# Interface changes in a minibinder against a Kutzneria sugar phosphate isomerase/epimerase

The target was a sugar phosphate isomerase/epimerase from Kutzneria.

Target sequence: MRLSVITDEIAPDLDTALRECEGLGLTAVELRSVGGRNVVHHEPQRLREIRAALRAGGFDCPVVDTPFLKATKAVWEHLDRGMEIADMVGAKAVRVFSGLRVDDRDWYLPWLADVLSAAANQVRAAGFRLLLEIDENCMVATVAEADELLGTMAPGLVGVVWDPANEARFRDSEPDRVDGGKIADAVRHVHVKDYARGEGWVRPGEGIVGWDGQLRSLAAAGYEEYLSIETHHADPVGGTVQATRDSVTALRRIAGESGISLL

Starting binder sequence: MSERLRRPQRLFDKVEEAIREGDAERLERLAEEHPEVKSIIRQMAEALRKSEDPEATAKKLLNKFVIPPDPESEEEREILREEE

The two are predicted to dock like this:
């Protein structure tokens, strides 16, 4: 498996974030926000500067994070912009959400399936993959919900960003594992953080996710792609920079103890 | 795009318009008419009623519930960051 970090979890300033990634021995990053704005809102000149910074540091960017379906409306321009950025930085995938949770799931899910299918076909036609993130605020907050929704769609059309801490927060309990099922074949990217009841977001190993079990489960399913750090917290002394350093260190230790090779 | 693809979008277009107008009463009517999304619309209406700064509150509500944020100024970025 390969290690990356979402740069805005370190700092809004990209050069600062990339310097920290270099110091951590990372060769890949994930783009979401730069300078406090999602990348889909940046001007073409700024996107060329982002590309130049990644190239100068020798960083791969496997996934670009769009806000498509983060809320209730589909903003198709955000998807188009995400594909432009993916092309510029050499990414193979764009991440989307599954819409904000509503009271009547049966009313919203058929619309959501149609929108995600249309988006996935458009993204594939452009040479990329659409990845749906499992998120505690959205219609797909668990592995079970992802399996249900994808089961209504063409096989292999929509990939998944597995975020077990998001499921843990949504259920307030240990998340499911992605071993052996249809959903295991759909997992193309993994976000890494942890959740502790009564505390919120914590570094890997300090919450209820059970990262040793998650990593072994992913390995058994043949997962060889990225583990991307998404801290969502700050250290009381060292802030977001220290929180990222600690999370990378913790994940490397857990992977080593689990017999998982990190590149 | 099929009628099925448009129906939820048209409802959220009306919600967006009511938020932009600061019209908490219209949001309450939409909530009563649409049990499928009642709880989230009522949260928006309540936030507008309690607001001391309706314009800033409307931007926050759009960004949280309807359309992901594009803050255009440093002041807007600070407002959104502090509300999270």
């Amino acid at each position: 498996m390969r290690l990356s970090v979402i740069t805005d979890e370190i700092a809004p300033d990209l050069d600062t974030a990339l310097r920290e990634c270099e110091g951590l021995g990372l060769t890949a990053v994930e783009l979401r926000s730069v300078g406090g704005r999602n990348v889909v809102h940046h001007e073409p000149q700024r996107l060329r500067e982002i590309r130049a910074a990644l190239r100068a540091g020798g960083f791969d960017c496997p996934v670009v994070d769009t806000p498509f379906l983060k809320a209730t409306k589909a903003v198709w321009e955000h998807l188009d912009r995400g594909m432009e950025i993916a092309d510029m930085v050499g990414a193979k995938a764009v991440r989307v959400f599954s819409g904000l949770r509503v009271d009547d799931r049966d009313w919203y899910l058929p619309w959501l399936a149609d929108v995600l299918s249309a988006a996935a076909n458009q993204v594939r036609a452009a040479g990329f993959r659409l990845l749906l993130e499992i998120d505690e605020n959205c219609m797909v907050a668990t592995v079970a919900e992802a399996d249900e929704l994808l089961g209504t769609m063409a096989p292999g059309l929509v990939g998944v960003v597995w975020d077990p801490a998001n499921e843990a927060r949504f259920r307030d309990s240990e998340p499911d594992r992605v071993d052996g099922g249809k959903i295991a074949d759909a997992v193309r990217h993994v976000h890494v953080k942890d959740y502790a009841r009564g505390e919120g977001w914590v570094r890997p190993g300090e919450g209820i996710v059970g990262w040793d079990g998650q990593l072994r489960s992913l390995a058994a399913a043949g997962y060889e792609e990225y583990l991307s750090i998404e801290t969502h917290h700050a250290d009381p002394v060292g802030g977001t920079v220290q929180a990222t350093r600690d999370s990378v260190t913790a994940l490397r230790r857990i992977a080593g103890e689990s017999g998982i090779s990190l590149l | 795009m099929s009628e099925r693809l448009r129906r939820p979008q048209r409802l959220f277009d009306k919600v967006e318009e009511a938020i932009r107008e600061g019209d908490a009463e219209r949001l309450e009517r939409l909530a009563e008419e649409h049990p499928e999304v009642k709880s989230i619309i009522r949260q928006m209406a309540e936030a507008l009623r309690k607001s001391e700064d309706p314009e800033a509150t409307a931007k926050k509500l759009l960004n949280k519930f309807v359309i992901p944020p594009d803050p255009e100024s440093e002041e807007e970025r600070e407002i959104l960051r502090e509300e999270e």

All structures and binding effects were computed rather than measured.

## The first helix and the segment around binder position 65

Round 1 combined Phe12→Tyr and Glu16→Asp in the binder's first helix. Phe12 had rested against target Thr72, Lys73 and Trp107, and Glu16 had formed a salt bridge with that lysine. Carrying both changes, the binder was predicted to interact far more weakly than the starting design, which remained the incumbent. No reliable pose emerged; an added hydroxyl may have crowded the site, or the shorter acid may have missed the lysine.

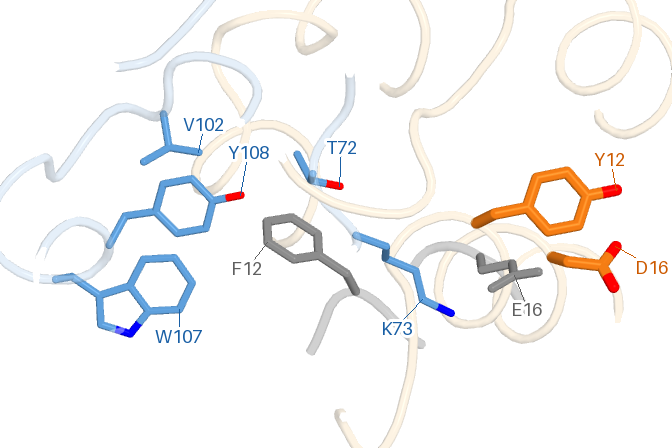
Phe12→Tyr and Glu16→Asp overlaid on the earlier pose near target Thr72, Lys73 and Trp107, with old side chains gray, new ones orange and target residues blue. Throughout, dashed lines are the polar contacts of just the one model drawn; the discussion ignores those that don't recur across predictions.

Round 2 tried Leu11→Trp and Phe65→Val. Leu11 had touched target Trp107, while Phe65, in the fourth helix, had contacted target Leu100 and hydrogen-bonded through its backbone to target Thr72. Modelled binding dropped sharply. The binder could not be placed with confidence, perhaps because of excess bulk at position 11 or the missing ring at 65.

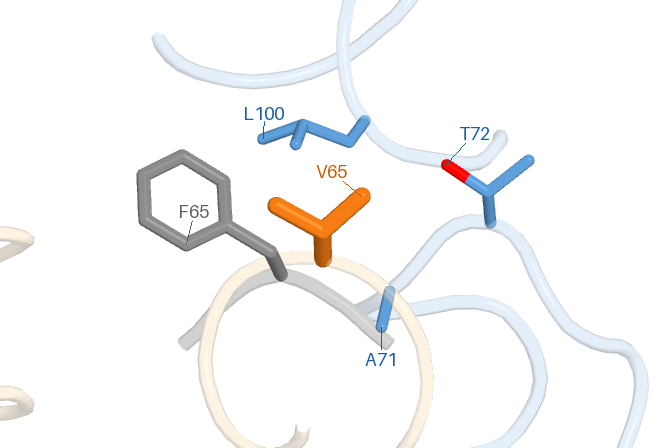
Phe65→Val beside target Ala71, Thr72 and Leu100.

Round 3 introduced Pro8→Leu and the loop change Asp70→Glu. Pro8 had lain against target Trp107 and Trp111, and Asp70 had paired with target Arg37 and touched target His41. The changes appeared to impair predicted binding. In a shifted pose, Leu8 kept only target Trp107 and Glu70 only the salt bridge, suggesting that compact proline fitted the tryptophans better.

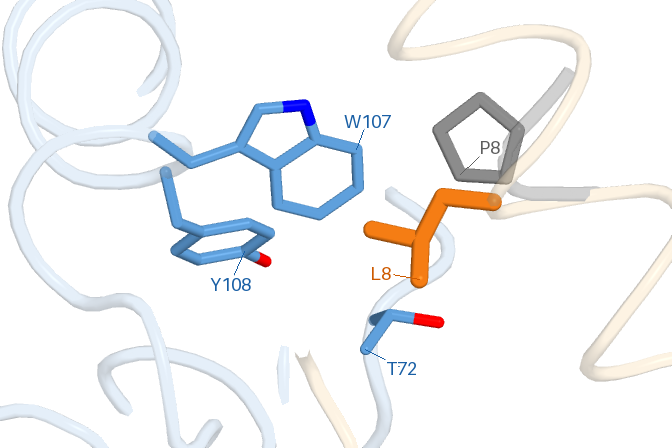
Pro8→Leu near target Thr72, Trp107 and Tyr108, with the old binder overlaid on the new pose.

Round 4 paired Phe65→Tyr, at the contact with target Leu100, with Pro71→Tyr, whose loop proline had grazed target Gly36 and Arg37. This binder was expected to bind more avidly and became the incumbent. Tyr65 preserved the phenylalanine's contacts, while binder Asp70 gained a backbone hydrogen bond to target Asn38 and binder Pro69 lost one to target His41. Retaining the ring while the loop adjusted may have helped.

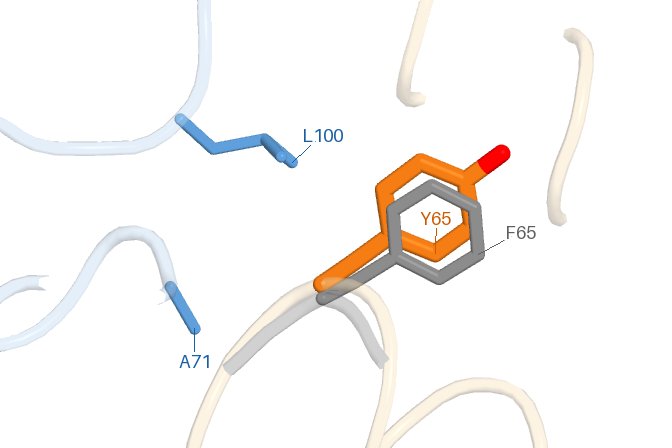
Phe65→Tyr beside target Ala71 and Leu100.

Round 5 combined Phe12→Tyr, at the contact with target Thr72, Lys73 and Trp107, with Lys64→Tyr, whose lysine had scarcely reached target Ala71 and Leu100. Owing to the pair, the modelled complex weakened greatly. It lacked a dependable pose, adding to the suspicion that position 12 could not accommodate a hydroxyl.

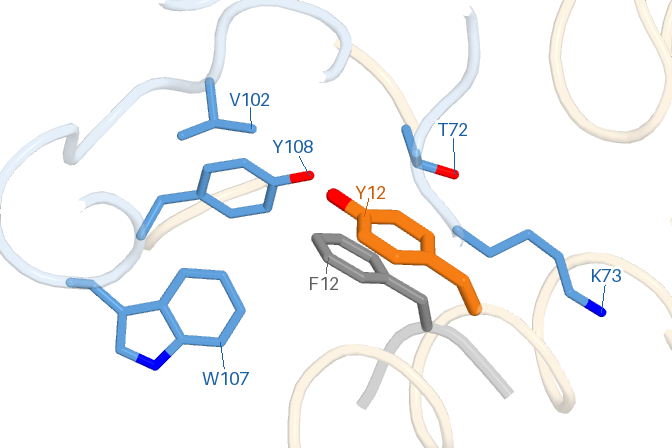
Phe12→Tyr among target Thr72, Lys73, Val102, Trp107 and Tyr108.

## Helix and loop contacts around target Trp107

Round 6 made Glu36→Asp in a loop and Lys38→Met in the third helix. Both original residues had hydrogen-bonded through their backbones to target Asp103, and Glu36 had also engaged target Asp104 and Trp107. The predicted interaction was far weaker than the incumbent's. No pose was trustworthy; shortening residue 36 may have removed packing that supported those bonds.

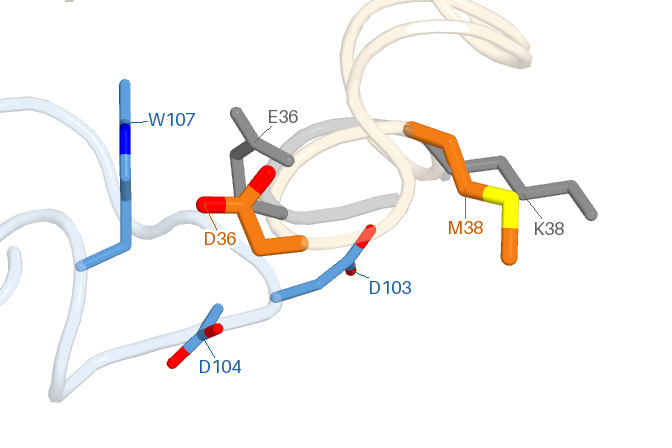
Glu36→Asp and Lys38→Met overlaid on the earlier pose near target Asp103, Asp104 and Trp107.

Round 7 tried Phe12→Glu and Tyr65→Ile, replacing rings that had met target Trp107 and Leu100, respectively. Binding fell steeply in the model. The variant had no convincing placement, plausibly because aromatic packing was lost and a charge entered a largely nonpolar contact.

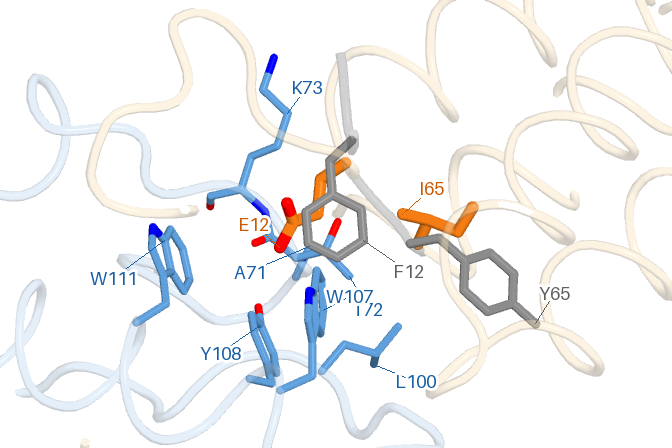
Phe12→Glu and Tyr65→Ile overlaid on the earlier pose near target Thr72, Lys73, Leu100 and Trp107.

Round 8 joined Pro8→Val, against target Trp107 and Trp111, to Ile67→Leu, whose loop isoleucine had brushed target Ala71, Lys73 and Val75. The pair appeared to impair predicted binding severely. Val8 still touched both tryptophans, but the binder shifted and its Asp70 lost its bonds to target Arg37 and Asn38, so the cost may have lain in overall positioning.

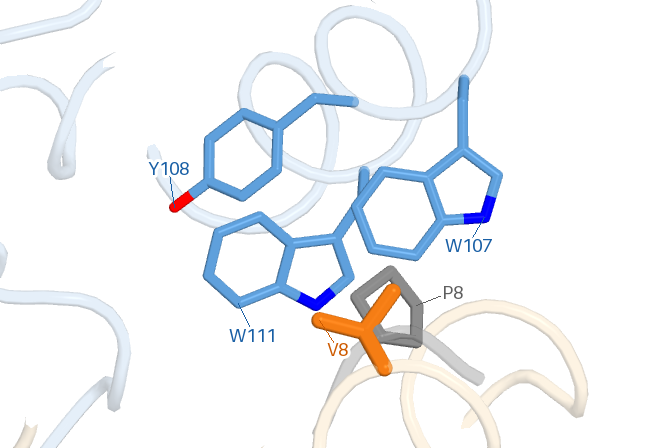
Pro8→Val beside target Trp107, Tyr108 and Trp111.

Round 9 introduced Gln9→Asp and Val37→Ala. Gln9 had touched target Lys73 and hydrogen-bonded to the backbone of target Ala74; Val37 had contacted target Val102 and Trp107. This binder was expected to bind less avidly than the incumbent. The pose moved, Asp9 bonded to target Trp76 instead, and binder Pro8 and Leu11 lost their tryptophan contacts, which the new polar interactions probably could not replace.

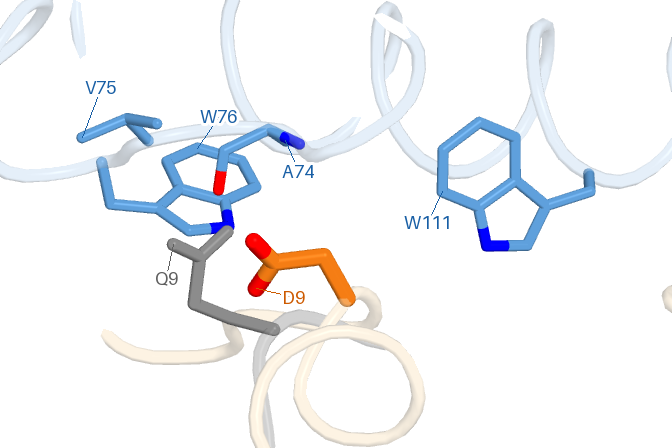
Gln9→Asp near target Ala74, Trp76 and Trp111, with the old binder overlaid on the new pose.

Round 10 combined Phe12→Lys and Glu36→Asp, both at residues that had leaned on target Trp107. With these changes, the computed complex weakened greatly. No credible pose remained, consistent with a flexible, charged lysine substituting poorly for a ring, or with aspartate being too short.

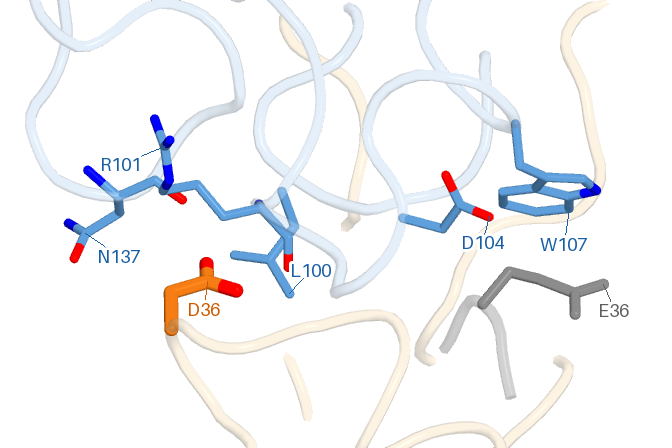
Glu36→Asp overlaid on the earlier pose near target Arg101, Asp104 and Trp107.

Round 11 made Pro8→Leu and Phe12→Glu, one helical turn apart on the face that had covered target Trp107. The binder's predicted interaction was much weaker than the incumbent's. Its position was uncertain, possibly because neighbouring nonpolar contacts were disturbed together.

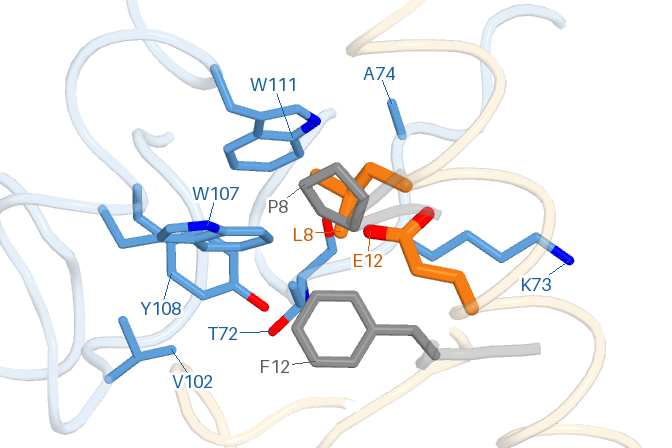
Pro8→Leu and Phe12→Glu near target Lys73, Trp107 and Trp111.

Round 12 tried Glu36→Asp, at the contact with target Asp103, Asp104 and Trp107, alongside Ile79→Met, whose fifth-helix isoleucine had touched target Pro12. Modelled binding dropped sharply, leaving no reliable pose. Asp36 had now fared badly with three different partners, which implicated it without isolating it.

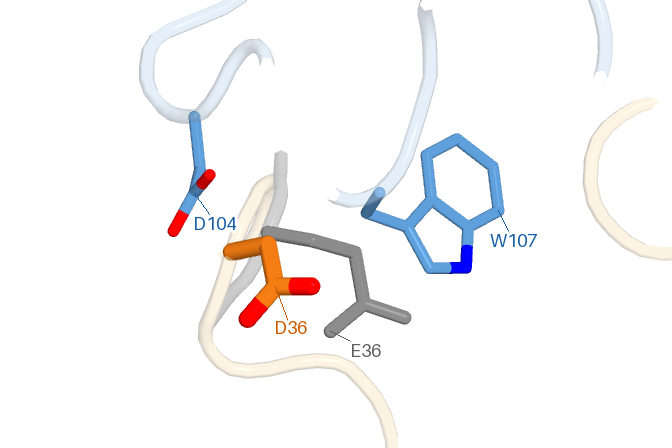
Glu36→Asp beside target Asp104 and Trp107.

## The interface rim and the first helix

Round 13 paired Leu62→Ile with Pro69→Lys. Leu62, in the fourth helix, had made no consistent target contact, and Pro69 had only skimmed target His41. The changes appeared to impair predicted binding severely. No pose was dependable, and the earlier contacts did not explain the loss.

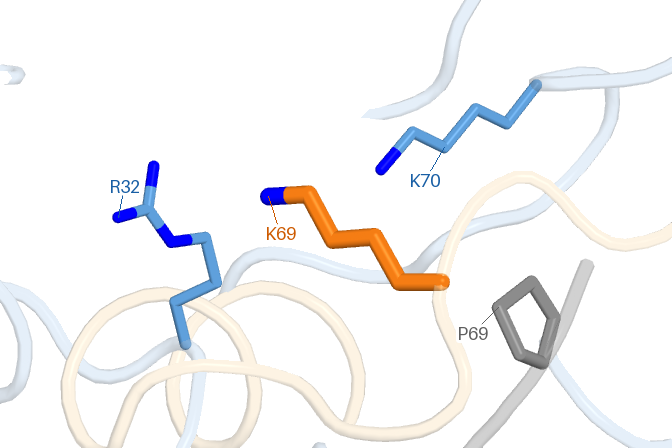
Pro69→Lys overlaid on the earlier pose near target Arg32 and Lys70.

Round 14 introduced Arg4→Trp and Leu11→Met. Arg4 had touched target Pro110 and formed a salt bridge with target Asp114, while Leu11 had met target Trp107. This binder was expected to bind far less avidly. Trp4 lay against target Pro110 and Trp111 and hydrogen-bonded to target Asp114, but Met11 made no lasting contact. Losing the charge pair or the leucine packing may have outweighed the added aromatic surface.

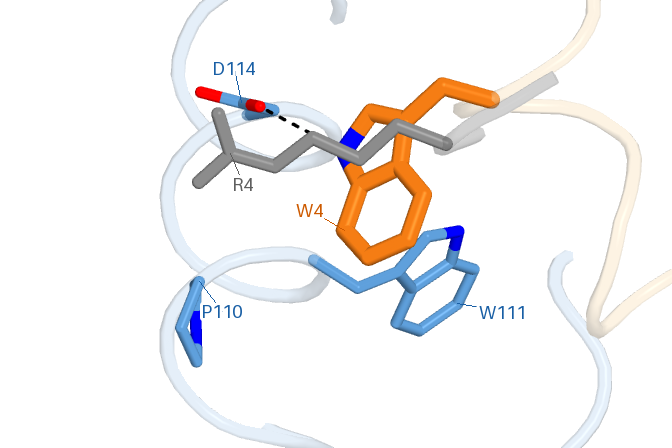
Arg4→Trp beside target Pro110, Trp111 and Asp114.

Round 15 combined Val37→Ala, against target Val102 and Trp107, with Pro69→Glu, at the marginal contact with target His41. Owing to the pair, the modelled complex strengthened, and the variant became the incumbent. Ala37 kept both contacts, Glu69 remained peripheral, and binder Ile67 settled against target Val75. The contacts did not clearly explain the gain, but tolerance of alanine here pointed to Asp9 as the likelier liability in round 9.

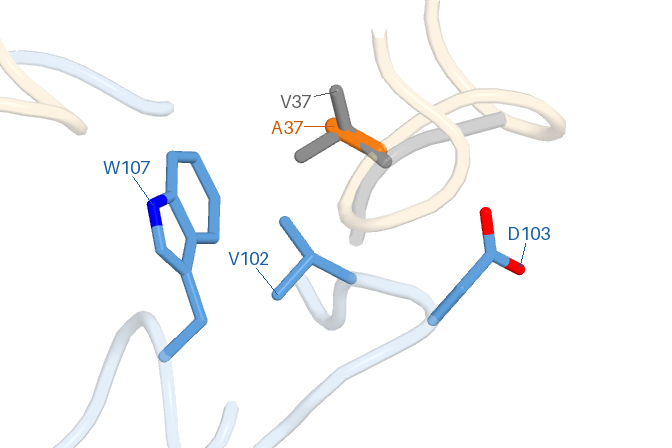
Val37→Ala beside target Val102, Asp103 and Trp107.

Round 16 made Arg7→Glu and the reversion Tyr71→Pro. Arg7 had only grazed target Trp107, as Tyr71 had target Gly36 and Arg37. Carrying both, the binder formed a stronger predicted interaction and replaced the incumbent. Glu7 packed against and hydrogen-bonded to target Trp107, binder Gln9 gained contacts with target Ala74 and Trp111, and Pro71 stayed marginal. A carboxylate accepting a bond from the indole NH was a plausible contributor, although the changes were not separated.

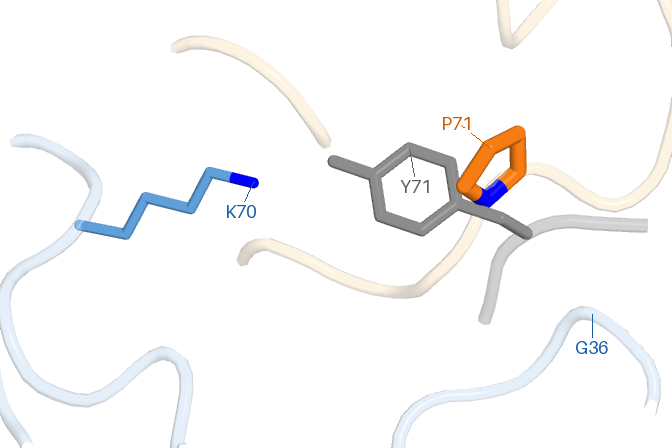
Tyr71→Pro near target Gly36 and Lys70.

Round 17 tried Phe12→Met and Glu16→Leu, replacing the ring and the acid that had both engaged target Lys73. Binding fell steeply in the model. The binder had no convincing placement, suggesting that aliphatic side chains could not stand in for the aromatic packing, the salt bridge or both.

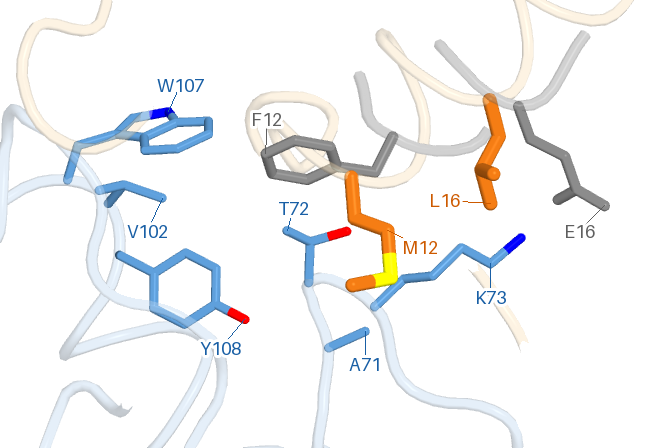
Phe12→Met and Glu16→Leu overlaid on the earlier pose near target Thr72, Lys73 and Trp107.

## The interface as a whole

The best design came from round 16 and was predicted to bind far better than the start, with a confidently modelled interface. It retained Arg7→Glu, Val37→Ala, Phe65→Tyr and Pro69→Glu.

Final binder sequence: MSERLREPQRLFDKVEEAIREGDAERLERLAEEHPEAKSIIRQMAEALRKSEDPEATAKKLLNKYVIPEDPESEEEREILREEE

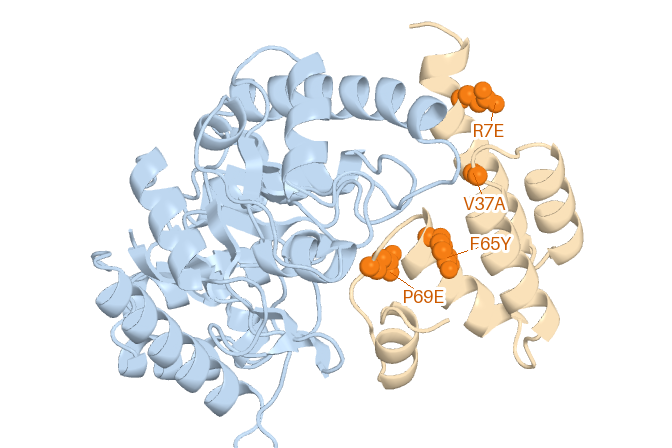
The final complex, with the target pale blue, the binder pale orange and side chains that differ from the start as orange spheres.

Because changes always came in pairs, preferences at single positions remained inferences. The predictions favored a binder that surrounded target Trp107 with a hydrogen-bonding Glu7, compact Pro8, nonpolar Leu11 and Phe12, full-length Glu36 and a small residue at 37. Binder Asp13 and Glu16 supplied acids for target Lys73, and neutral Gln9 reached the backbone of target Ala74. Backbone hydrogen bonds tied binder positions 36, 38 and 39 to target Asp103, and position 65 to target Thr72, with an aromatic ring at 65 preferred against target Leu100.

The predictions disfavored every variant that replaced binder Pro8, Leu11, Phe12 or Glu16, shortened Glu36, placed an acid at 9 or removed the ring at 65, even when the substitution looked conservative. They favored keeping that core while adjusting lightly engaged positions such as 7 and 69, both glutamate in the best design.